Scientist: Let's take this binder one substitution set at a time. The target is flagellar assembly protein H from a cyanobacterium, possibly just one domain of it, and the binder is a 75-residue minibinder.
Target sequence: MAIAPLFQQQLEAAEQRGLQQGIERGTQQGIQQGIQQGIERGIQQGREEGQRSILENFLRVRFGELDAFLAVFLAPVSALPANEFTLLLLQLSALTGDSQGIEQARRLLAESVLRMRFGLLGDTADATLRDRVSVPDVLRIPALATNLLALSPEELALLLQQLPQLSDEELLARLSN
Starting binder sequence: MIEEFIEILGINEEDREFLREMAEKLREKGENLTKEDFEKLIKENEVTDKELIAAFEIIYFAVKEEIKILAAAAQ

Backbone model:
Amino acid sequence: MAIAPLFQQQLEAAEQRGLQQGIERGTQQGIQQGIQQGIERGIQQGREEGQRSILENFLRVRFGELDAFLAVFLAPVSALPANEFTLLLLQLSALTGDSQGIEQARRLLAESVLRMRFGLLGDTADATLRDRVSVPDVLRIPALATNLLALSPEELALLLQQLPQLSDEELLARLSN
Amino acid sequence: MIEEFIEILGINEEDREFLREMAEKLREKGENLTKEDFEKLIKENEVTDKELIAAFEIIYFAVKEEIKILAAAAQ
């Protein structure tokens, strides 16, 4: 009786079913992980694009034609975390639509970008980041923003493009005159 | 505060009306409002437009700030 060959065939078939189920489960898990990562990346990119559009529209409604200084801040400000971006918009909404309001807007945008550069924003700063930033550096932000805004719009645009690549020392040296 | 803020966003009236409705749903959570609640509303309402998603997230954080201010004033 050829029971041993038949039993072996049944064992091989069971092994093939187990292997196929494992492949299907691993493939499904890989697809689900890829979809989740794609959703997260799409939300991140959409946030920055949407924040840029919202900021540009807000500034045009509030102040009319887009100021050359305000325009160069669109890109770096759009990269702010959504909570910090929201707080900034709330501050901007309190400003008047005149030249004094424009000057305050420039200062607020400059300070926000500098605080982001130095890791000083909201609840996203963890204990290790806060321990790296001294109290004197925090107190210097208003003065650094003033010096940043003393640049021409062209010089400001170039510096803002370089900002992520500059060391703290290089940035402080450039803004200290 | 939130309603006045929605008016100055440079978005269409249909999207502003949607955000007003969402702000009220977020307020119903009170101090228990979480990022998960916001994400659930995005899924339930099938929000896919990038500008609307960003505006909605702005409203989520604005509502959280409103709740914090009201809770602090009640002390």
Where does the binder sit?

Colleague: Mostly along helix 4, with help from helix 1. From helix 1, the binder's Phe5 packs against the target's Leu89 and Leu90, and Ile8 against Phe58. On helix 4, Ile58 fills a greasy patch of target residues Ile54, Phe85, Thr86 and Leu89, while Phe61 lies on Ala82, Asn83 and Thr86. Glu57 touches Ala82, and Ala54 sits against Gly50. Lys50 packs on Gly46 and forms a salt bridge, an attraction of opposite charges, with Glu49. Glu51 hydrogen-bonds to Ser53. All of this, structures and outcomes alike, is calculated; none of it is measured. I'll call the best design so far "the parent".

Scientist: My supervisor wants this checked: is the F61Y candidate a better binder than the parent?

Colleague: Yes, it is predicted to be the better binder, so it becomes the parent. Tyr61 keeps the old contacts with the target's Ala82, Asn83 and Thr86, and nearby Glu57 now forms a salt bridge with the target's Arg47. Tyrosine keeps phenylalanine's aromatic ring and adds a hydroxyl, which probably suits a patch that is part greasy, part polar.

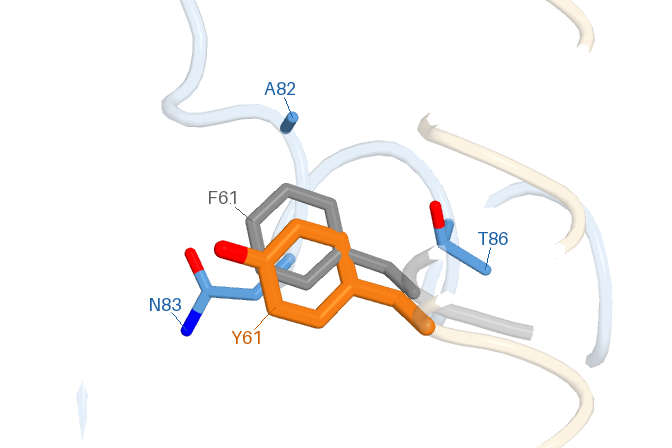
F61Y on the binder, with the old side chain in gray, the new one in orange and target residues Ala82, Asn83 and Thr86 in blue. Each close-up shows one of several predicted models, with close polar atoms joined by dashes; a bond that most other predictions lack is treated as absent in the text.

Scientist: Next is F5V + I8L + I58Y. Better, worse or tie?

Colleague: Worse, and by a wide margin in the predictions; the parent stays. Phe5 and Ile8 on helix 1 and Ile58 on helix 4 all make greasy contacts in the parent, and the model can't place the altered binder reliably. Valine is smaller than phenylalanine, and tyrosine brings bulk and a polar group to Ile58's greasy patch. Either could plausibly hurt, but the three changes can't be separated.

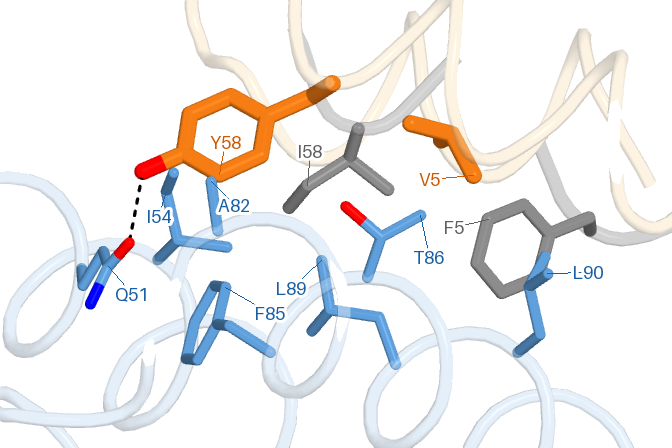
F5V and I58Y, drawn with target residues Gln51, Ile54, Ala82, Phe85, Thr86, Leu89 and Leu90.

Scientist: Does M1S + I58Y damage the interface between binder and target?

Colleague: Yes, predicted binding suffers badly, and the parent is kept. Met1, in the loop before helix 1, only grazes the target's Leu90, whereas Ile58 is buried among Ile54, Phe85, Thr86 and Leu89. No dependable pose comes back. Suspicion falls on tyrosine's size and polarity at position 58, though this pair doesn't prove it.

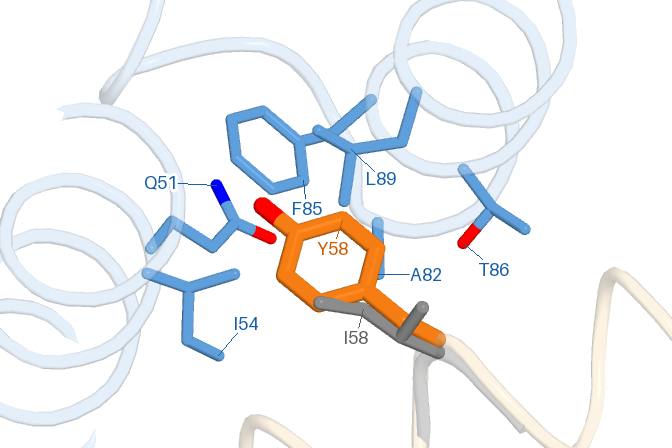
I58Y laid onto the earlier design's pose, with target residues Gln51, Ile54, Ala82, Phe85, Thr86 and Leu89.

Scientist: What consequence does F5L + E57R + Y61W have for binding?

Colleague: Binding becomes much weaker, according to the predictions, so the parent is unchanged. In the parent, Glu57 pairs with the target's Arg47; arginine there would set positive against positive, a likely source of trouble. Leu5 and the bulkier Trp61 change two more contact points, and the binder's placement is no longer trustworthy. The blame can't be divided among them.

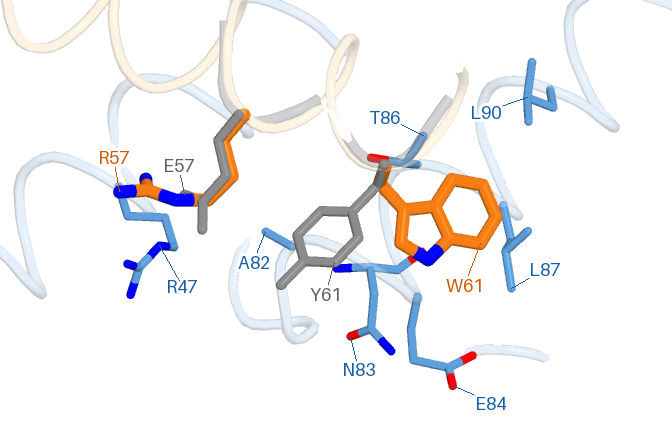
E57R and Y61W laid onto the earlier design's pose, with target residues Arg47, Ala82, Asn83, Glu84, Thr86, Leu87 and Leu90.

Scientist: Can E57D, on its own, be regarded as beneficial for engaging the target?

Colleague: No, it is predicted to be strongly detrimental, and the parent holds its place. Glu57 touches the target's Ala82 and pairs with Arg47. Aspartate has the same charge on a shorter side chain, so reach may be the problem here. That is a tentative reading, because the model offers no reliable pose in which to see what is lost.

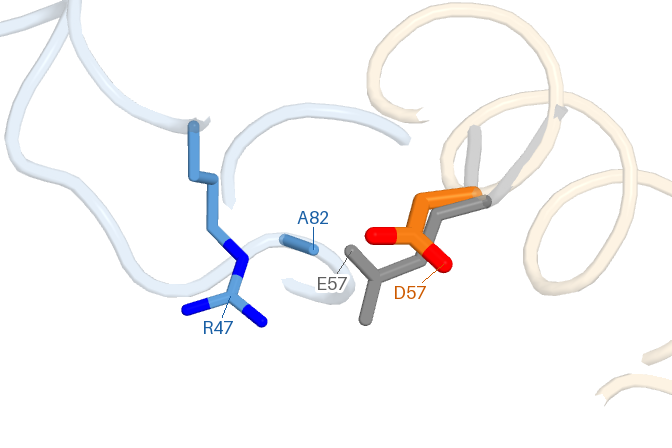
E57D laid onto the earlier design's pose, with target residues Arg47 and Ala82.

Scientist: Is the F5L + K50D + E57Q candidate a better binder than the parent?

Colleague: No, it is predicted to be a far poorer binder, and it is dropped. Leu5 still reaches the target's Leu89 and Leu90, Asp50 still touches Gly46, and Gln57 still touches Ala82. What disappears is the salt bridge from position 57 to the target's Arg47, and the whole binder shifts. Losing charge at 57 and reversing it at 50, close to the target's Glu49, are both plausible causes, but the set doesn't isolate either.

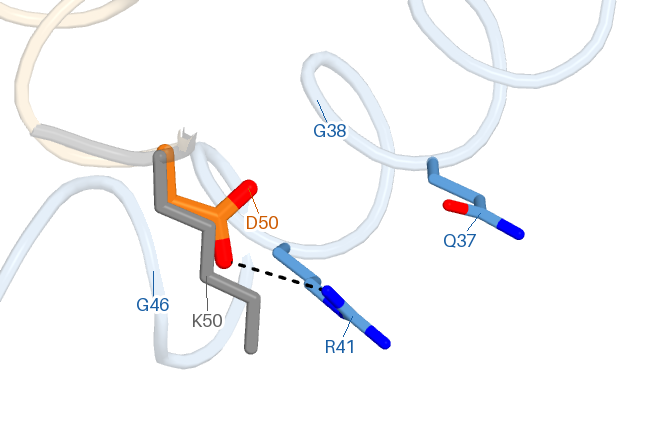
K50D, with the old binder laid onto the new pose and target residues Gln37, Gly38, Arg41 and Gly46 drawn.

Scientist: How would you tag F5H + E51K + Y61F: better, worse or tie?

Colleague: Worse, again by a large predicted margin, so the parent remains. Histidine is more polar than the phenylalanine that sits on the target's Leu89 and Leu90, a poor match for greasy neighbors. Y61F removes the hydroxyl near Ala82, Asn83 and Thr86, and E51K flips the charge of a residue that hydrogen-bonds to Ser53. With no settled pose, their shares stay unknown.

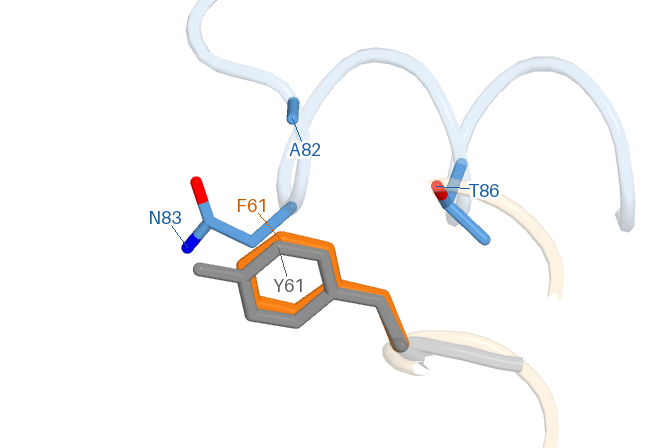
Y61F laid onto the earlier design's pose, with target residues Ala82, Asn83 and Thr86.

Scientist: Would F5T + A62H harm the interface?

Colleague: Yes, binding is expected to suffer severely, and the parent stands. Threonine is small and partly polar, so it probably fills the space against the target's Leu89 and Leu90 poorly. Ala62, on helix 4, has only a marginal contact with Thr86, and histidine there is much larger. The predicted placement falls apart, and either change could contribute.

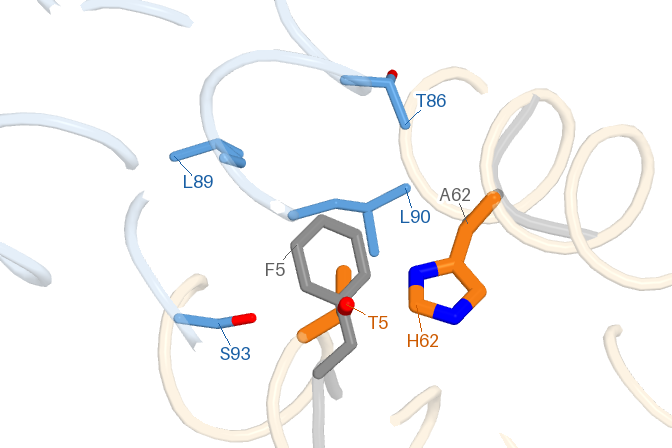
F5T and A62H laid onto the earlier design's pose, with target residues Thr86, Leu89, Leu90 and Ser93.

Scientist: What does K35L + E51K + E65L do to binding?

Colleague: Binding becomes stronger in the predictions, and all three substitutions are carried into the new parent. Lys51 keeps the hydrogen bond to the target's Ser53 and also packs on Ser53 and Ile54, perhaps because its long carbon chain offers more greasy surface. Position 35, on helix 3, has no steady target contact before or after. Leu65 touches the target less than Glu65 did, keeping only a faint contact with Leu90, and Ile58 lets go of Leu89. So the contacts favor E51K as the helpful part, without proving it.

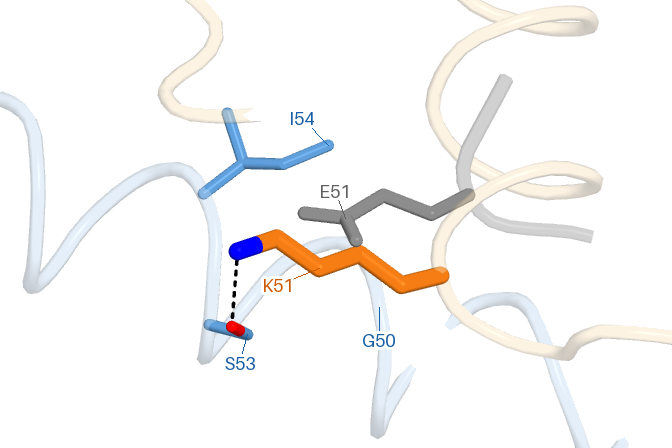
E51K, drawn with target residues Gly50, Ser53 and Ile54.

Scientist: Can F5W + K43P + I58P be regarded as beneficial?

Colleague: No, it is predicted to be highly detrimental; the parent keeps its place. Proline disrupts helices, and here it enters helix 3 at position 43, which packs on the target's Ile39, and helix 4 at position 58, in the greasy patch. That is the likeliest reason no firm pose survives. Trp5, bulkier than the phenylalanine on Thr86, Leu89 and Leu90, can't be judged separately.

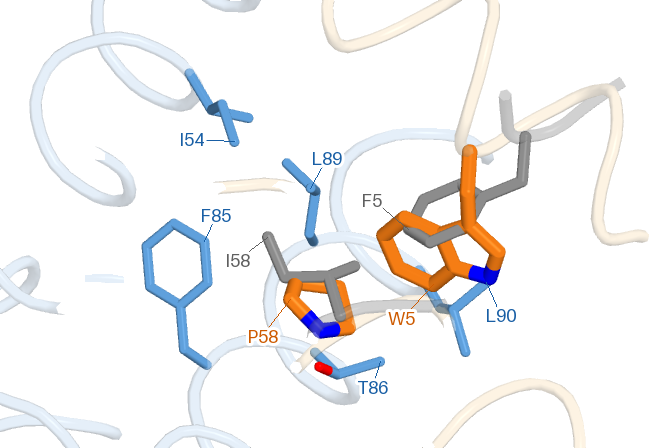
F5W and I58P laid onto the earlier design's pose, with target residues Ile54, Phe85, Thr86, Leu89 and Leu90.

Scientist: Now a single change, A54E. Is this candidate a better binder than the parent?

Colleague: No, it is a far poorer binder by prediction, and the parent is retained. Ala54 on helix 4 rests against the target's Gly50, two tiny residues side by side. Glutamate is much larger and charged, so it probably doesn't fit that close approach. Since nothing else changes, the predicted loss belongs to this substitution.

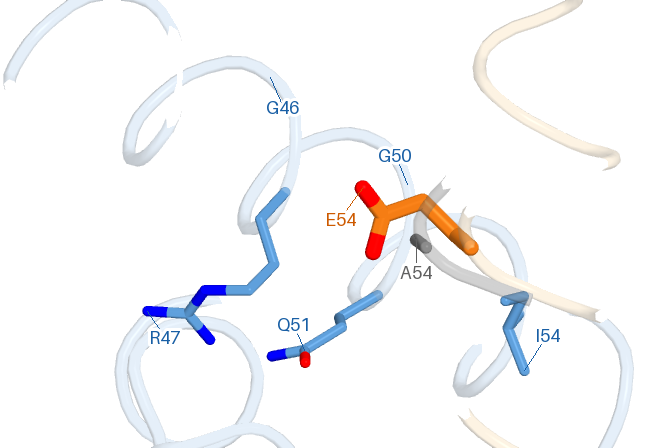
A54E, drawn with target residues Gly46, Arg47, Gly50, Gln51 and Ile54.

Scientist: And K51N + Y61F: better, worse or tie?

Colleague: Worse, with a large predicted drop, so the parent is unchanged. Asn51 is shorter than lysine and makes only fleeting contact with the target's Glu49, Gly50, Ser53 and Ile54; the hydrogen bond to Ser53 goes. Phe61 still packs on Ala82, Asn83 and Thr86, and Ile58 even regains Leu89, yet the binder shifts. The weakened contact at 51 is a reasonable suspect, but the missing hydroxyl at 61 may matter too.

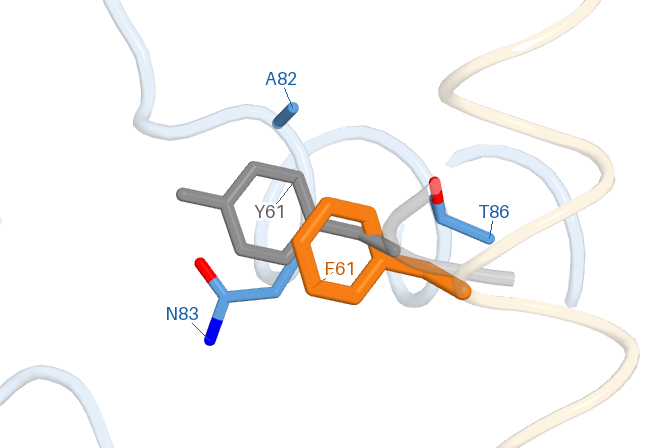
Y61F, drawn with target residues Ala82, Asn83 and Thr86.

Scientist: Does F5Y + Y61F damage the interface?

Colleague: Yes, binding likely suffers a great deal, and the parent stays. Tyr5 keeps an aromatic ring but places a hydroxyl in a mostly greasy setting of Thr86, Leu89 and Leu90 on the target. Phe61 gives up the hydroxyl beside Ala82, Asn83 and Thr86. Polarity may therefore be wrong at both sites, though the model finds no stable pose that would settle it.

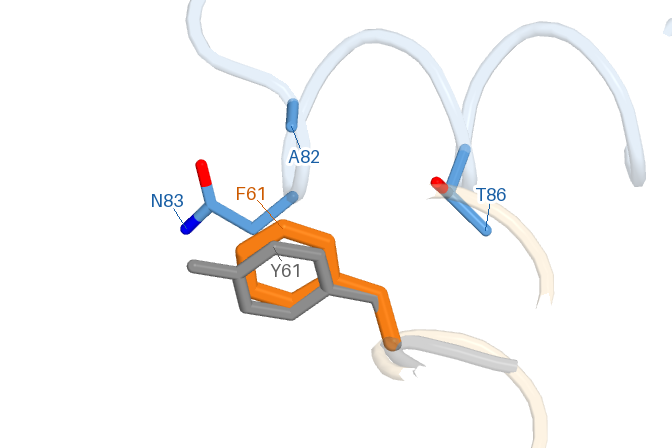
Y61F laid onto the earlier design's pose, with target residues Ala82, Asn83 and Thr86.

Scientist: What consequence does F5M + A54R + E57N have?

Colleague: Binding becomes far weaker in the predictions, and none of the three is kept. Arg54 puts a long, charged side chain where alanine meets the target's Gly50, and Asn57 lacks the charge that pairs with Arg47. Met5 also replaces the ring against Thr86, Leu89 and Leu90. Bulk at 54 is a strong suspect, given A54E, but the pose is lost and the effects are mixed.

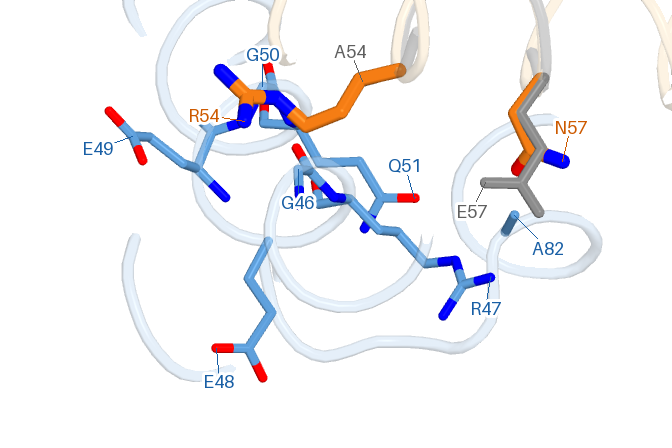
A54R and E57N laid onto the earlier design's pose, with target residues Arg47, Gly46, Glu48, Glu49, Gly50, Gln51 and Ala82.

Scientist: Can L9M + I58L be regarded as beneficial?

Colleague: No, it is predicted to be detrimental, though less drastically than the last few, and the parent remains. Met9 on helix 1 gains a firmer contact with the target's Ile54. Leu58 keeps Phe85 and picks up Ala82 but leaves Ile54 and Thr86, and Lys51 also loses Ile54. Leucine is as greasy as isoleucine but shaped differently, which may explain the poorer fit. The pairing leaves that open.

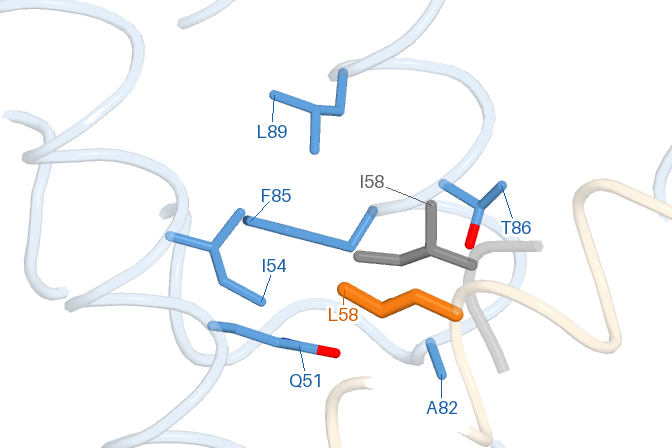
I58L, drawn with target residues Gln51, Ile54, Ala82, Phe85, Thr86 and Leu89.

Scientist: Is A55K + E57P a better binder than the parent?

Colleague: No, the predictions make it a much poorer one, so the parent carries on. E57P removes the acid that pairs with the target's Arg47 and puts a helix-disrupting proline in the middle of helix 4, probably a serious fault. Ala55 only brushes Ile54, and lysine there is longer and charged. The binder can't be placed with confidence, and the pair isn't separated.

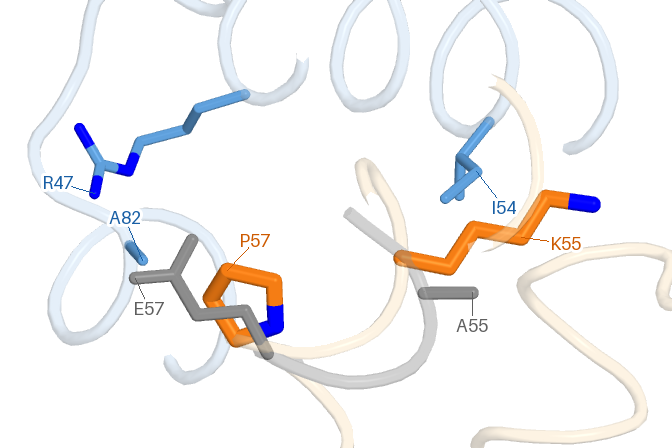
A55K and E57P laid onto the earlier design's pose, with target residues Arg47, Ile54 and Ala82.

Scientist: F38L + E57D brings aspartate back at position 57. Better, worse or tie?

Colleague: Better, by prediction, and both substitutions go into the new parent. Asp57 keeps the salt bridge with the target's Arg47 and the contact with Ala82. Glu39 on helix 3 now pairs with Arg47 too, Ile53 packs on it, and Ala54 reaches Gln51. In exchange, Lys51 loses its hydrogen bond to Ser53 and Ile53 leaves Ile43. Two acids around one arginine make attractive chemistry. Why aspartate works here and not earlier isn't clear: F38L, which has no steady target contact, and the changed parent may both play a part.

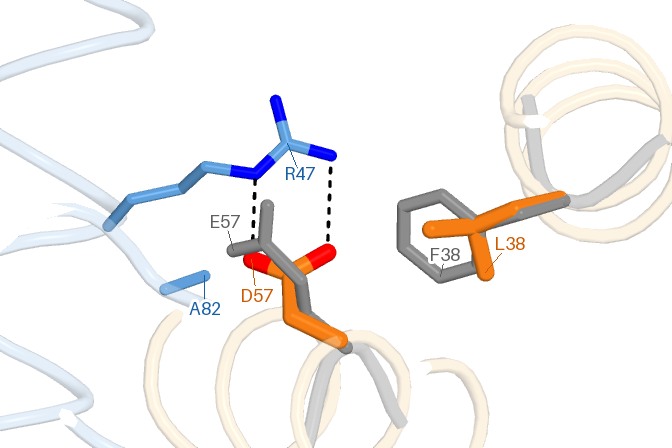
F38L and E57D, with the old binder laid onto the new pose and target residues Arg47 and Ala82 drawn.

Scientist: Does I53K harm the interface?

Colleague: Yes, binding is predicted to suffer heavily, and the parent is kept. Ile53 packs on the target's Arg47; Lys53 has no steady contact. The salt bridges from Glu39 and Asp57 to Arg47 vanish as well. A second positive charge beside Arg47 probably repels it, and as a lone substitution, I53K accounts for the whole predicted loss.

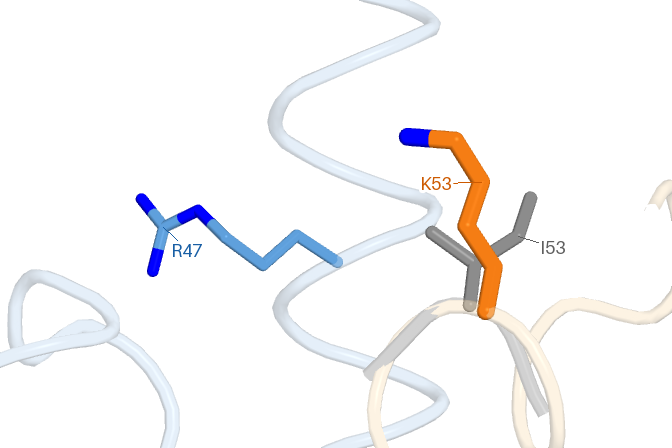
I53K, drawn with target residue Arg47.

Scientist: So which design finishes on top?

Colleague: The one carrying F61Y, K35L, E51K, E65L, F38L and E57D. It is predicted to bind far better than the starting design, with a confidently modelled interface. Whether it really binds is unknown.
Final binder sequence: MIEEFIEILGINEEDREFLREMAEKLREKGENLTLEDLEKLIKENEVTDKKLIAAFDIIYYAVKLEIKILAAAAQ

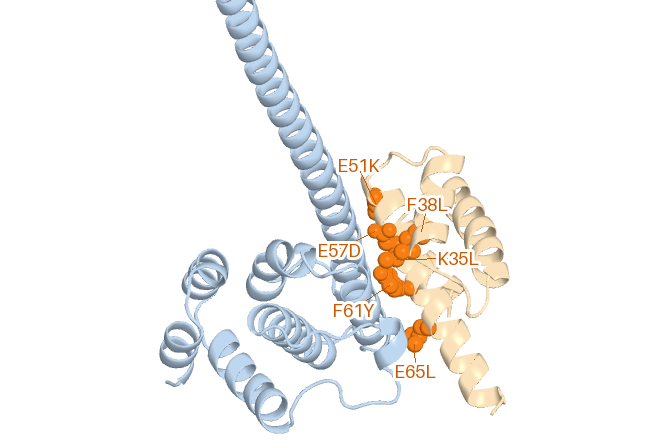
The whole final complex, with the target in pale blue, the binder in pale orange and the side chains that differ from the start as orange spheres.

Scientist: What does this target want from a binder, then?

Colleague: The predictions favor a greasy anchor at each end of the contact and matched charge around Arg47. At position 5, keep phenylalanine against Thr86, Leu89 and Leu90: valine, leucine, histidine, threonine, tryptophan, tyrosine and methionine all appear in losing candidates, though always with other changes. At 58, isoleucine suits the patch around Ile54 and Phe85; tyrosine, proline and leucine all sit in losing sets, again never alone.

Scientist: And the rest of helix 4?

Colleague: Position 61 favors tyrosine over phenylalanine: the gain from F61Y alone is the clean evidence, and the sets that reverse it all lose. Position 54 should stay small beside Gly50, since glutamate fails there by itself. Position 51 favors lysine near Ser53 and Ile54, with less certainty because its gain came in a group.

Around the target's Arg47, use acids at 39 and 57 and a greasy residue at 53; avoid adding positive charge. Which acid is best at 57 depends on the surrounding design, because aspartate loses in one parent and appears in a winning pair in another. Finally, avoid proline within the contact helices, a caution that rests on combined changes and general helix chemistry.